User: The target is V-type ATP synthase subunit E from Geobacteraceae.

Target sequence: MGYHELVASLRREGEERVAAIRTAAATEGDRIRGDAAAQLQALRDDYARRRADAIAAAAGKLAAEGRRRAERIRLQAESSLAERLYAVARASLAELRGDDYAGHFARLVGELLPCPWETVWVNPADVPLARRHFPQVRIEADDAISGGLRVTGEGGRLTIDNTFEKRLERCWPELVSQVVAAVLPQV

Starting binder: MKFKFNDKDDPEDFPKEFKKYLKEKLGDSEEYEEFIEAFLLFIIGGGEGKEELAKFLAKLVKN

Here is the predicted structure of the unmutated complex.
């Protein structure tokens, strides 16, 4: 066994230890890079999800605002339409005094409670008609009444308003709902 | 507040100008008479015939 064989054996053993250390370091380096790559991918995935959620939330807000604005515009149009229609209906009441009006007046008188009425309010043109139905009652002319009558009794504590104006007011909400539905399409 | 048909109308002529307005919007005198009949039924009948009256009112505001 010579000196050169011993030196070669020791050298080979040292080279194997260095190779093992380098392999272990490379393995640890690959693990660190793999962990870093996984962390970066998780961050990218999280950011992409948060961005998608933010875009969806923003789109949802815009859609909701659009729906609220459309509803507001519709309600404003309905209110404007209802005001104009009521003005037309009120102006049209005078046109209802046709040839058969005396019969209609009598019908409205017949709707009243049987009461000792003290005062009857009518259009000036209806005073003769009112006299025939209320021969012993005070009759007052009121230009604001387009047709029908208003009566008071019990010292003014009891009033029944059976004028065209009051009848229009009572029936208006149901009528205007049908007109609005026919004129304003859904938005 | 009273309905104003236009700015140049004499207030004392309001019923005549209103009738003319209605006839123009409704198309002819026959439709005007039908409107008045429907409105009379509605007022005297306490809401009767509101579907027919609504058709005429819709015509007045669509044009």
């Amino acid at each position: 066994m010579g000196y050169h064989e011993l030196v070669a054996s020791l050298r080979r053993e040292g080279e194997e230890r260095v190779a093992a250390i380098r392999t272990a370091a490379a393995t640890e380096g690959d693990r660190i890079r793999g962990d870093a790559a996984a962390q970066l991918q998780a961050l990218r995935d999280d950011y992409a999800r948060r961005r998608a959620d933010a875009i969806a939330a923003a789109a949802g807000k815009l859609a909701a605002e659009g729906r609220r604005r459309a509803e507001r515009i519709r309600l404003q149009a309905e209110s404007s339409l209802a005001e104009r229609l009521y003005a037309v209906a009120r102006a049209s009441l005078a046109e209802l005094r046709g040839d058969d009006y005396a019969g209609h007046f009598a019908r409205l008188v017949g709707e009243l409670l049987p009461c000792p009425w003290e005062t009857v309010w009518v259009n000036p043109a209806d005073v003769p008609l009112a006299r025939r139905h209320f021969p012993q009652v005070r009759i007052e002319a009121d230009d604001a009444i387009s047709g029908g009558l208003r009566v008071t009794g019990e010292g003014g504590r009891l009033t029944i308003d059976n004028t065209f104006e009051k009848r229009l007011e009572r029936c208006w909400p149901e009528l205007v709902s049908q007109v609005v539905a026919a004129v304003l399409p859904q938005v | 507040m009273k309905f104003k048909f236009n700015d140049k109308d004499d207030p004392e002529d309001f019923p005549k100008e209103f009738k003319k307005y209605l006839k123009e919007k409704l198309g002819d005198s026959e439709e005007y008479e039908e409107f008045i009949e429907a409105f009379l039924l509605f007022i005297i009948g306490g809401g009767e015939g509101k579907e027919e009256l609504a058709k005429f009112l819709a015509k007045l505001v669509k044009n």

Advisor: Every structure and every effect on binding described here comes from computation, not from an experiment.

User: What does L40A do in the first trial?

Advisor: Predicted affinity rises, and this design becomes the current lead. Leu40, in the binder's second helix, rests against the target's Leu96 and His104, whereas alanine only grazes them. The binder's Phe39 and Ile43 also lose packing against target Leu168 and Arg167, respectively. Leucine may crowd this spot, but the contacts alone do not explain the gain.

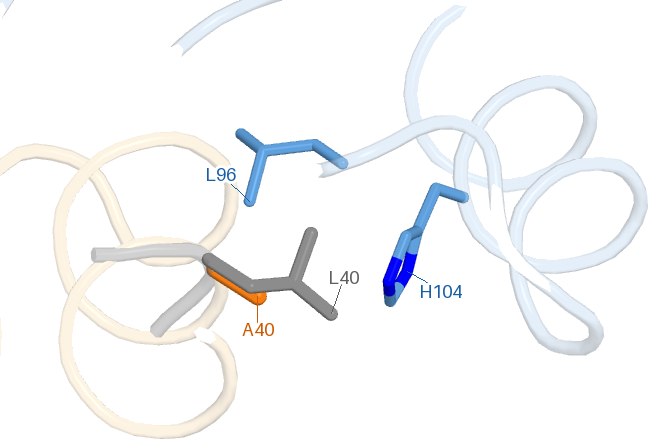
L40A beside target Leu96 and His104, with the old side chain gray, the new one orange and target residues blue. The close-ups each come from a single predicted structure, whose polar contacts are dashed; the text counts only contacts that most of the models share.

User: What about M1E, F35L and L53W together?

Advisor: Predicted affinity falls sharply, so they are not kept. In the binder's second helix, Leu35 loses the contact phenylalanine makes with target Ser92, while Glu1, in a loop, finds no steady partner. Trp53, in the third helix, still meets target Leu175, but the binder's Leu57 no longer does. The bulky indole may displace its neighbor, though the effects cannot be separated.

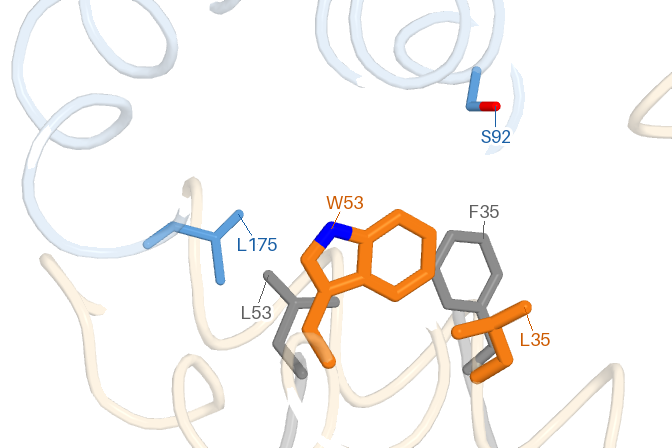
L53W and F35L with target Ser92 and Leu175.

User: How do F18L, F39W and L60M fare?

Advisor: They lower predicted affinity, and the current lead stays. The binder's Leu18 keeps target Ala91 and Ser92, and its Met60 remains peripheral. Trp39, in the second helix, covers target Ala89, Ser92, Leu93 and Leu96 as phenylalanine does, adding a hydrogen bond to the Ser92 backbone. Binder Phe35 loses that serine, but no contact clearly accounts for the decline.

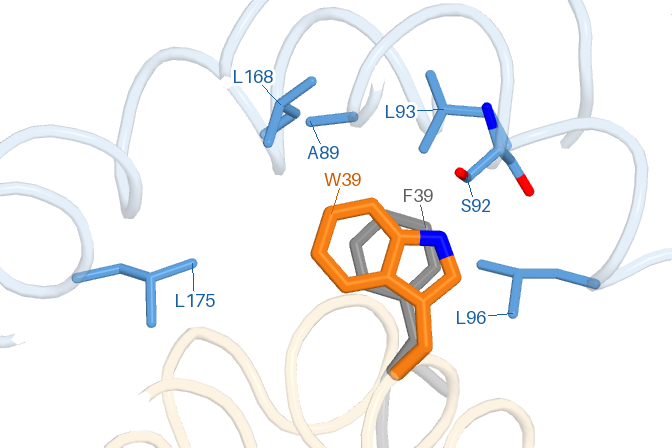
F39W among target Ala89, Ser92, Leu93 and Leu96.

User: And F39H alone?

Advisor: Predicted affinity falls steeply. Histidine hydrogen-bonds to the backbone of target Ala89 and still touches Leu96, but gives up Ser92 and Leu93. This largely nonpolar patch seems to suit a phenyl ring better than a smaller, polar one, even with the added hydrogen bond. The binder keeps Phe39.

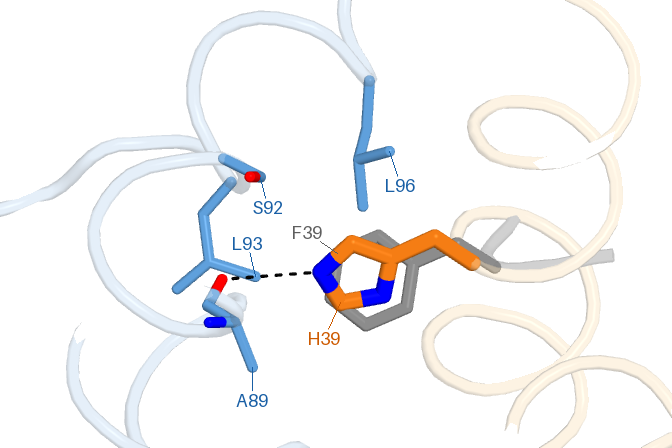
F39H with target Ala89, Ser92, Leu93 and Leu96.

User: What happens with M1F, K19I and K50E?

Advisor: Predicted affinity falls, and the set is dropped. The binder's Lys19, in the first helix, and Lys50, in the third, form salt bridges with target Glu95 and Glu174, respectively. Both bridges disappear: Ile19 touches target Ala91 instead, and Glu50 brings a negative charge close to Glu174, although it hydrogen-bonds to target Gln178. Binder Phe1 makes no lasting contact. Poorer charge pairing is a plausible cause.

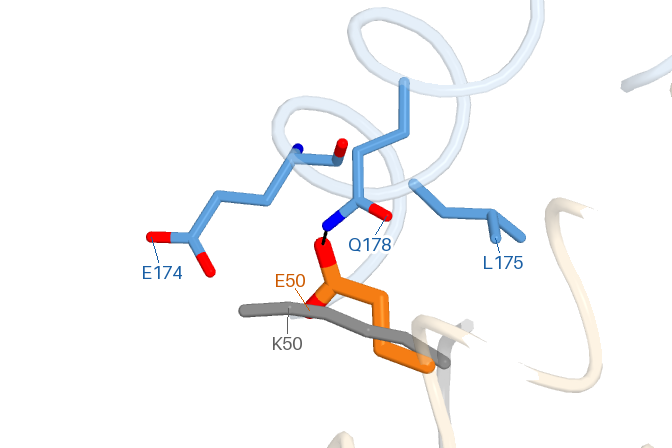
K50E near target Glu174, Leu175 and Gln178.

User: What comes of L53I, L57P and L60I?

Advisor: A large fall in predicted affinity, leaving the current lead in place. All three sit in the binder's third helix. Ile53 retains target Leu175, Pro57 keeps Val179 but trades Leu175 for Leu85, and Ile60 loses a faint contact with Val88. The binder shifts, pulling its Phe18 and Phe35 off target Ser92. Proline may distort the helix, though this trial does not isolate it.

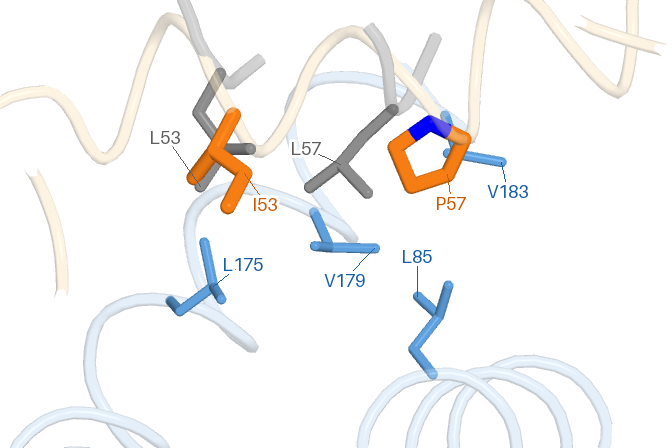
L57P and L53I near target Leu85, Leu175 and Val179, with the old binder overlaid on the new pose.

User: What does I44Q do?

Advisor: Predicted affinity falls a long way, so isoleucine stays. From the binder's second helix, Ile44 lies against target His104, Arg107, Leu108 and Phe164. Glutamine packs only against His104, to which it also hydrogen-bonds. The backbone hydrogen bond to target Arg167 survives, which points to lost nonpolar packing as the cost.

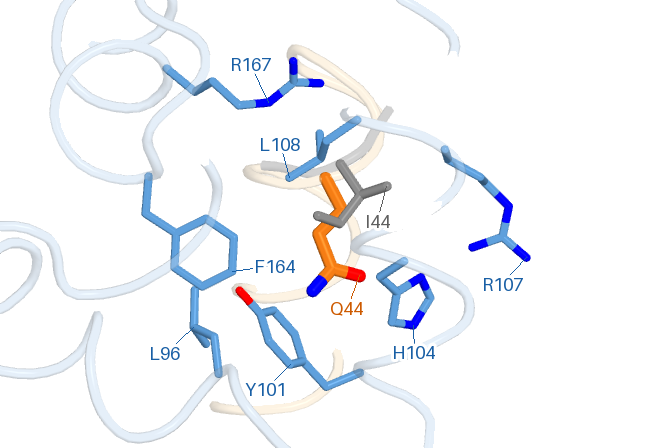
I44Q among target His104, Arg107, Leu108, Phe164 and Arg167.

User: And I44Q combined with F14D and F18Y?

Advisor: Again predicted affinity falls heavily, and nothing is carried forward. In the binder's first helix, Asp14 loses phenylalanine's contact with target Ala91, while Tyr18 keeps Ala91 and exchanges Ser92 for Val88. Gln44 reaches target Phe164 this time but still lacks Arg107 and Leu108. Since I44Q is so costly alone, the other substitutions are hard to judge.

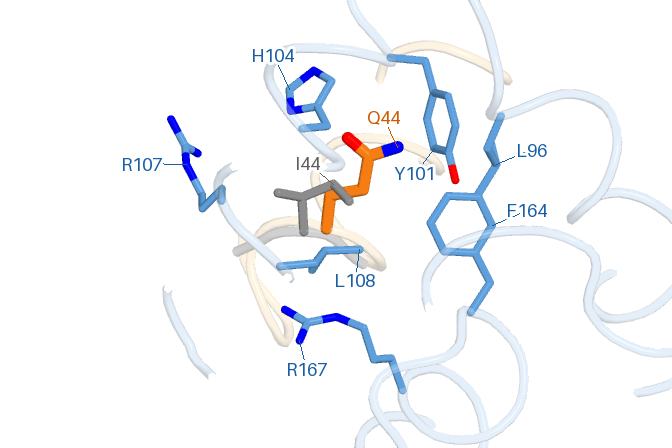
I44Q with target His104, Arg107, Leu108 and Phe164.

User: How does F42I compare with the current lead?

Advisor: Predicted affinity falls sharply, and the binder cannot be placed reliably, so its new contacts are unknown. Phe42, in the second helix, lies against target Cys171 and Leu175. A shorter, branched side chain may fail to span them, but that is conjecture. Phenylalanine is retained.

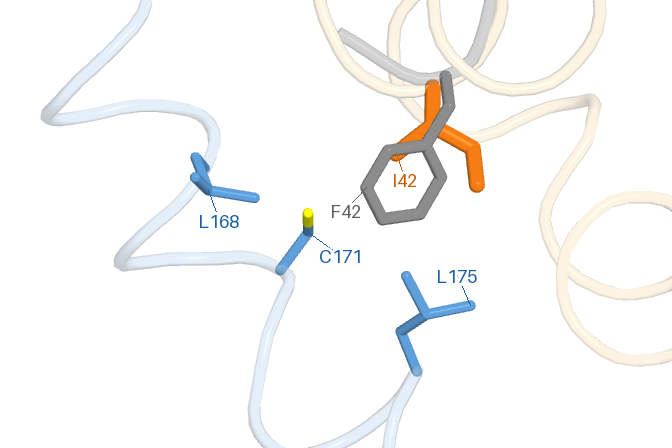
F42I with target Leu168, Cys171 and Leu175.

User: What about I43F?

Advisor: It brings a steep fall in predicted affinity and is discarded. Ile43, in the binder's second helix, nestles among target Leu93, Leu96, Phe164 and Leu168. Phenylalanine keeps these and adds packing with Arg167 and Cys171. However, binder Ile44 loses target Phe164, and binder Phe18 and Phe35 lose target Ser92. The ring is probably too large, gaining contacts at its neighbors' expense.

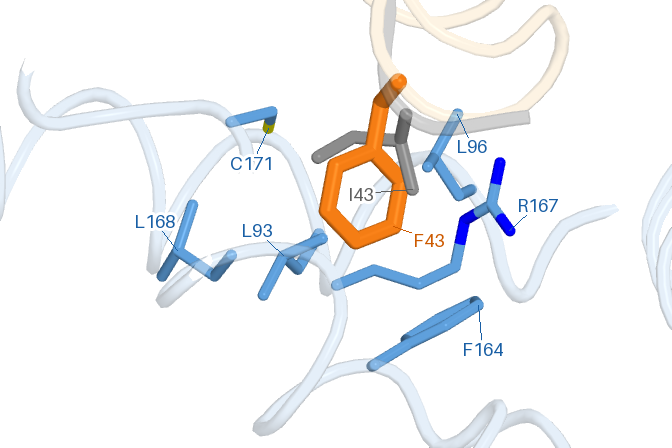
I43F among target Leu93, Leu96, Phe164, Arg167, Leu168 and Cys171.

User: What follows from K19D, L57V and V61A?

Advisor: Predicted affinity falls far below that of the current lead, which stands. Binder Asp19 loses lysine's salt bridge to target Glu95. In the third helix, Val57 keeps target Val179 but loses Leu175, and Ala61 leaves target Leu81 and Leu85 for Val183. The whole binder also moves. Reversed charge and shorter nonpolar side chains could both contribute.

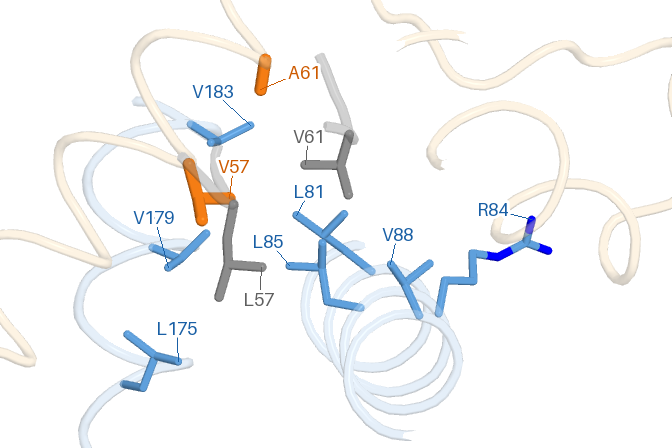
L57V and V61A with target Leu81, Leu85, Leu175, Val179 and Val183.

User: How about K2D, P15R and A58I?

Advisor: Predicted affinity rises, and all three join L40A in the current lead. In the binder's third helix, Ile58 settles against target Val179, Ala182 and Val183, a patch alanine hardly reaches. In the first helix, Arg15 meets target Ala94 and forms a salt bridge with Glu95, where proline has no steady contact. In the loop, Asp2 now brushes target Arg84, while binder Met1 and Phe5 gain packing. Fuller nonpolar contact and complementary charge may both help, but no single substitution can take the credit.

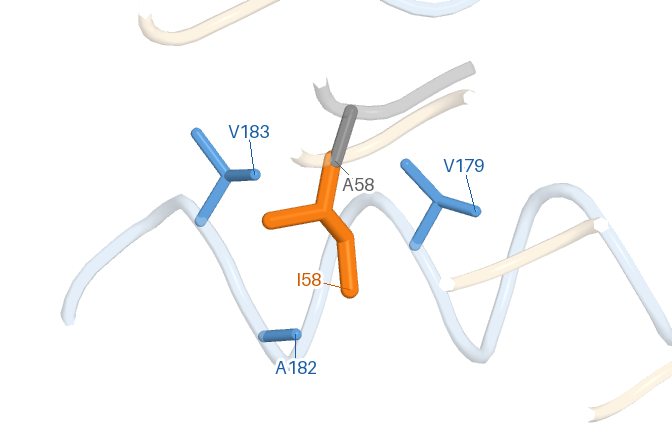
A58I beside target Val179, Ala182 and Val183.

User: What do F18L, F39L and A54K do?

Advisor: Predicted affinity falls, so none is adopted. Binder Leu18 loses target Val88 and Ser92, and binder Leu39 loses Ala89 and Leu93. In the third helix, Lys54 extends alanine's contact with target Gln178, adding a hydrogen bond and reaching Leu175 and Val179. Those additions apparently do not offset the packing lost elsewhere.

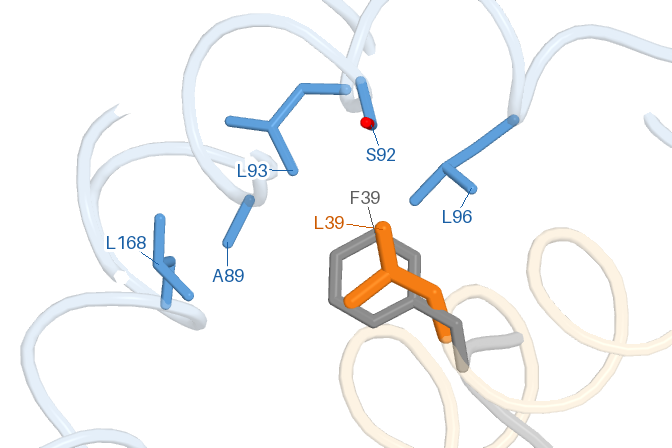
F39L among target Ala89, Ser92, Leu93 and Leu96.

User: And F42L by itself?

Advisor: Here predicted affinity falls, and the current lead is unchanged. Leucine keeps target Cys171 but misses Leu175, and binder Phe18 slips off target Ala91 and Ser92. Together with F42I, this suggests that being nonpolar is not enough at this position: the ring's reach or shape matters.

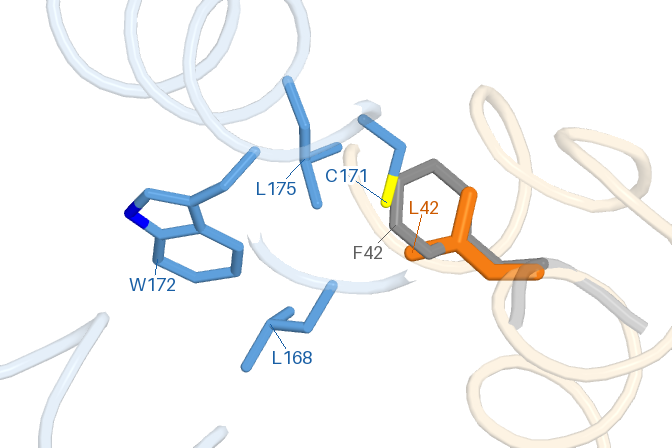
F42L near target Cys171, Trp172 and Leu175.

User: What is the outcome of I43M, E51V and L57Q?

Advisor: Predicted affinity falls greatly, with no trustworthy arrangement of the complex, and the set is dropped. In the current lead, Ile43 fills its nonpolar pocket, Glu51 hydrogen-bonds to target Gln178, and Leu57 touches target Leu85, Trp172, Leu175 and Val179. Valine's side chain cannot make that bond, and glutamine may suit the nonpolar patch poorly, but the cause remains uncertain.

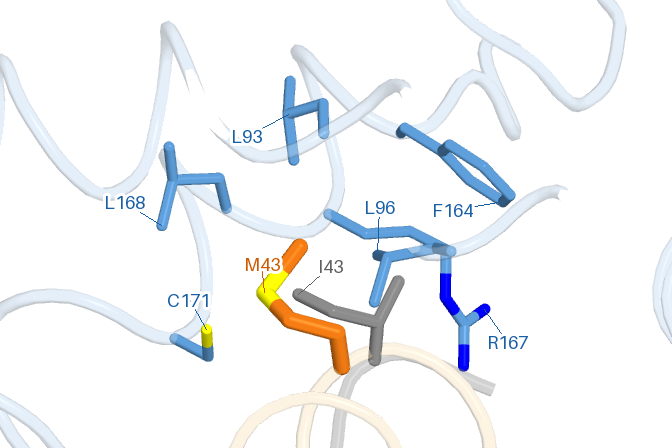
I43M with target Leu93, Leu96, Phe164 and Leu168.

User: How do F18L, I43V and I58V turn out?

Advisor: Predicted affinity is essentially unchanged, so the current lead stays. Binder Val43 loses target Leu168 but keeps Leu93, Leu96, Phe164 and the backbone hydrogen bond to Arg167. Binder Val58 gives up only target Ala182, and Leu18 retains just target Ala91. Binder Lys19 replaces Arg15 in the salt bridge to target Glu95. This trimming seems tolerated, perhaps helped by new packing from binder Leu22 and Phe39.

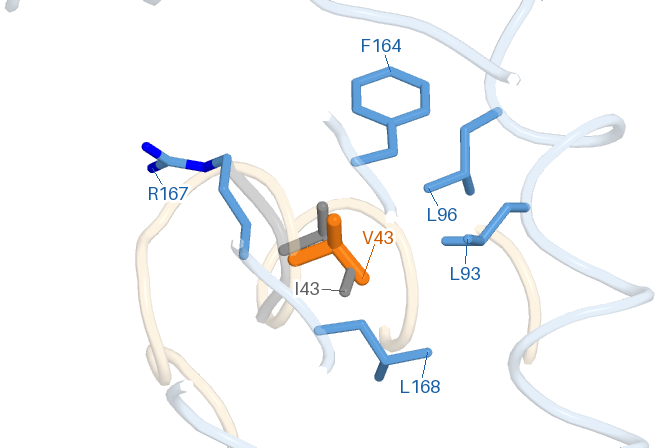
I43V among target Leu93, Leu96, Phe164, Arg167 and Leu168.

User: Which design is best overall?

Advisor: The one carrying K2D, P15R, L40A and A58I. Its predicted affinity exceeds that of the starting binder, and its interface is modelled with confidence.

Final binder: MDFKFNDKDDPEDFRKEFKKYLKEKLGDSEEYEEFIEAFALFIIGGGEGKEELAKFLIKLVKN

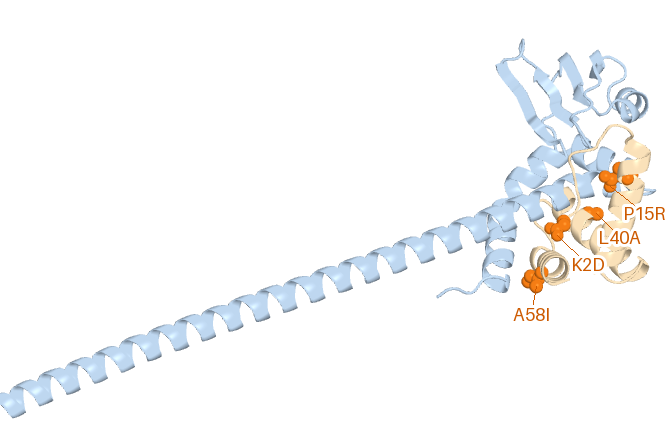
The whole final complex, with the target pale blue, the binder pale orange and side chains that differ from the start as orange spheres.

User: What does this target want from a binder?

Advisor: The predictions favor a nonpolar core on the binder's second helix: Phe39 against target Leu93 and Leu96, Phe42 spanning target Cys171 and Leu175, and Ile43 and Ile44 around target Phe164. Position 43 appears to need a compact side chain, with valine tolerated in one combination, and position 40 does better with alanine than leucine.

Evidence from combined substitutions is less direct. It favors Leu57, Val61 and isoleucine or valine at 58 along the binder's third helix, plus positive side chains facing target Glu95 and Glu174.

The predictions argue against polar replacements at binder positions 39 and 44, even ones that add hydrogen bonds, and against removing the ring at 42 or adding one at 43. More tentatively, they disfavor proline in the third helix and acidic residues facing the target's glutamates.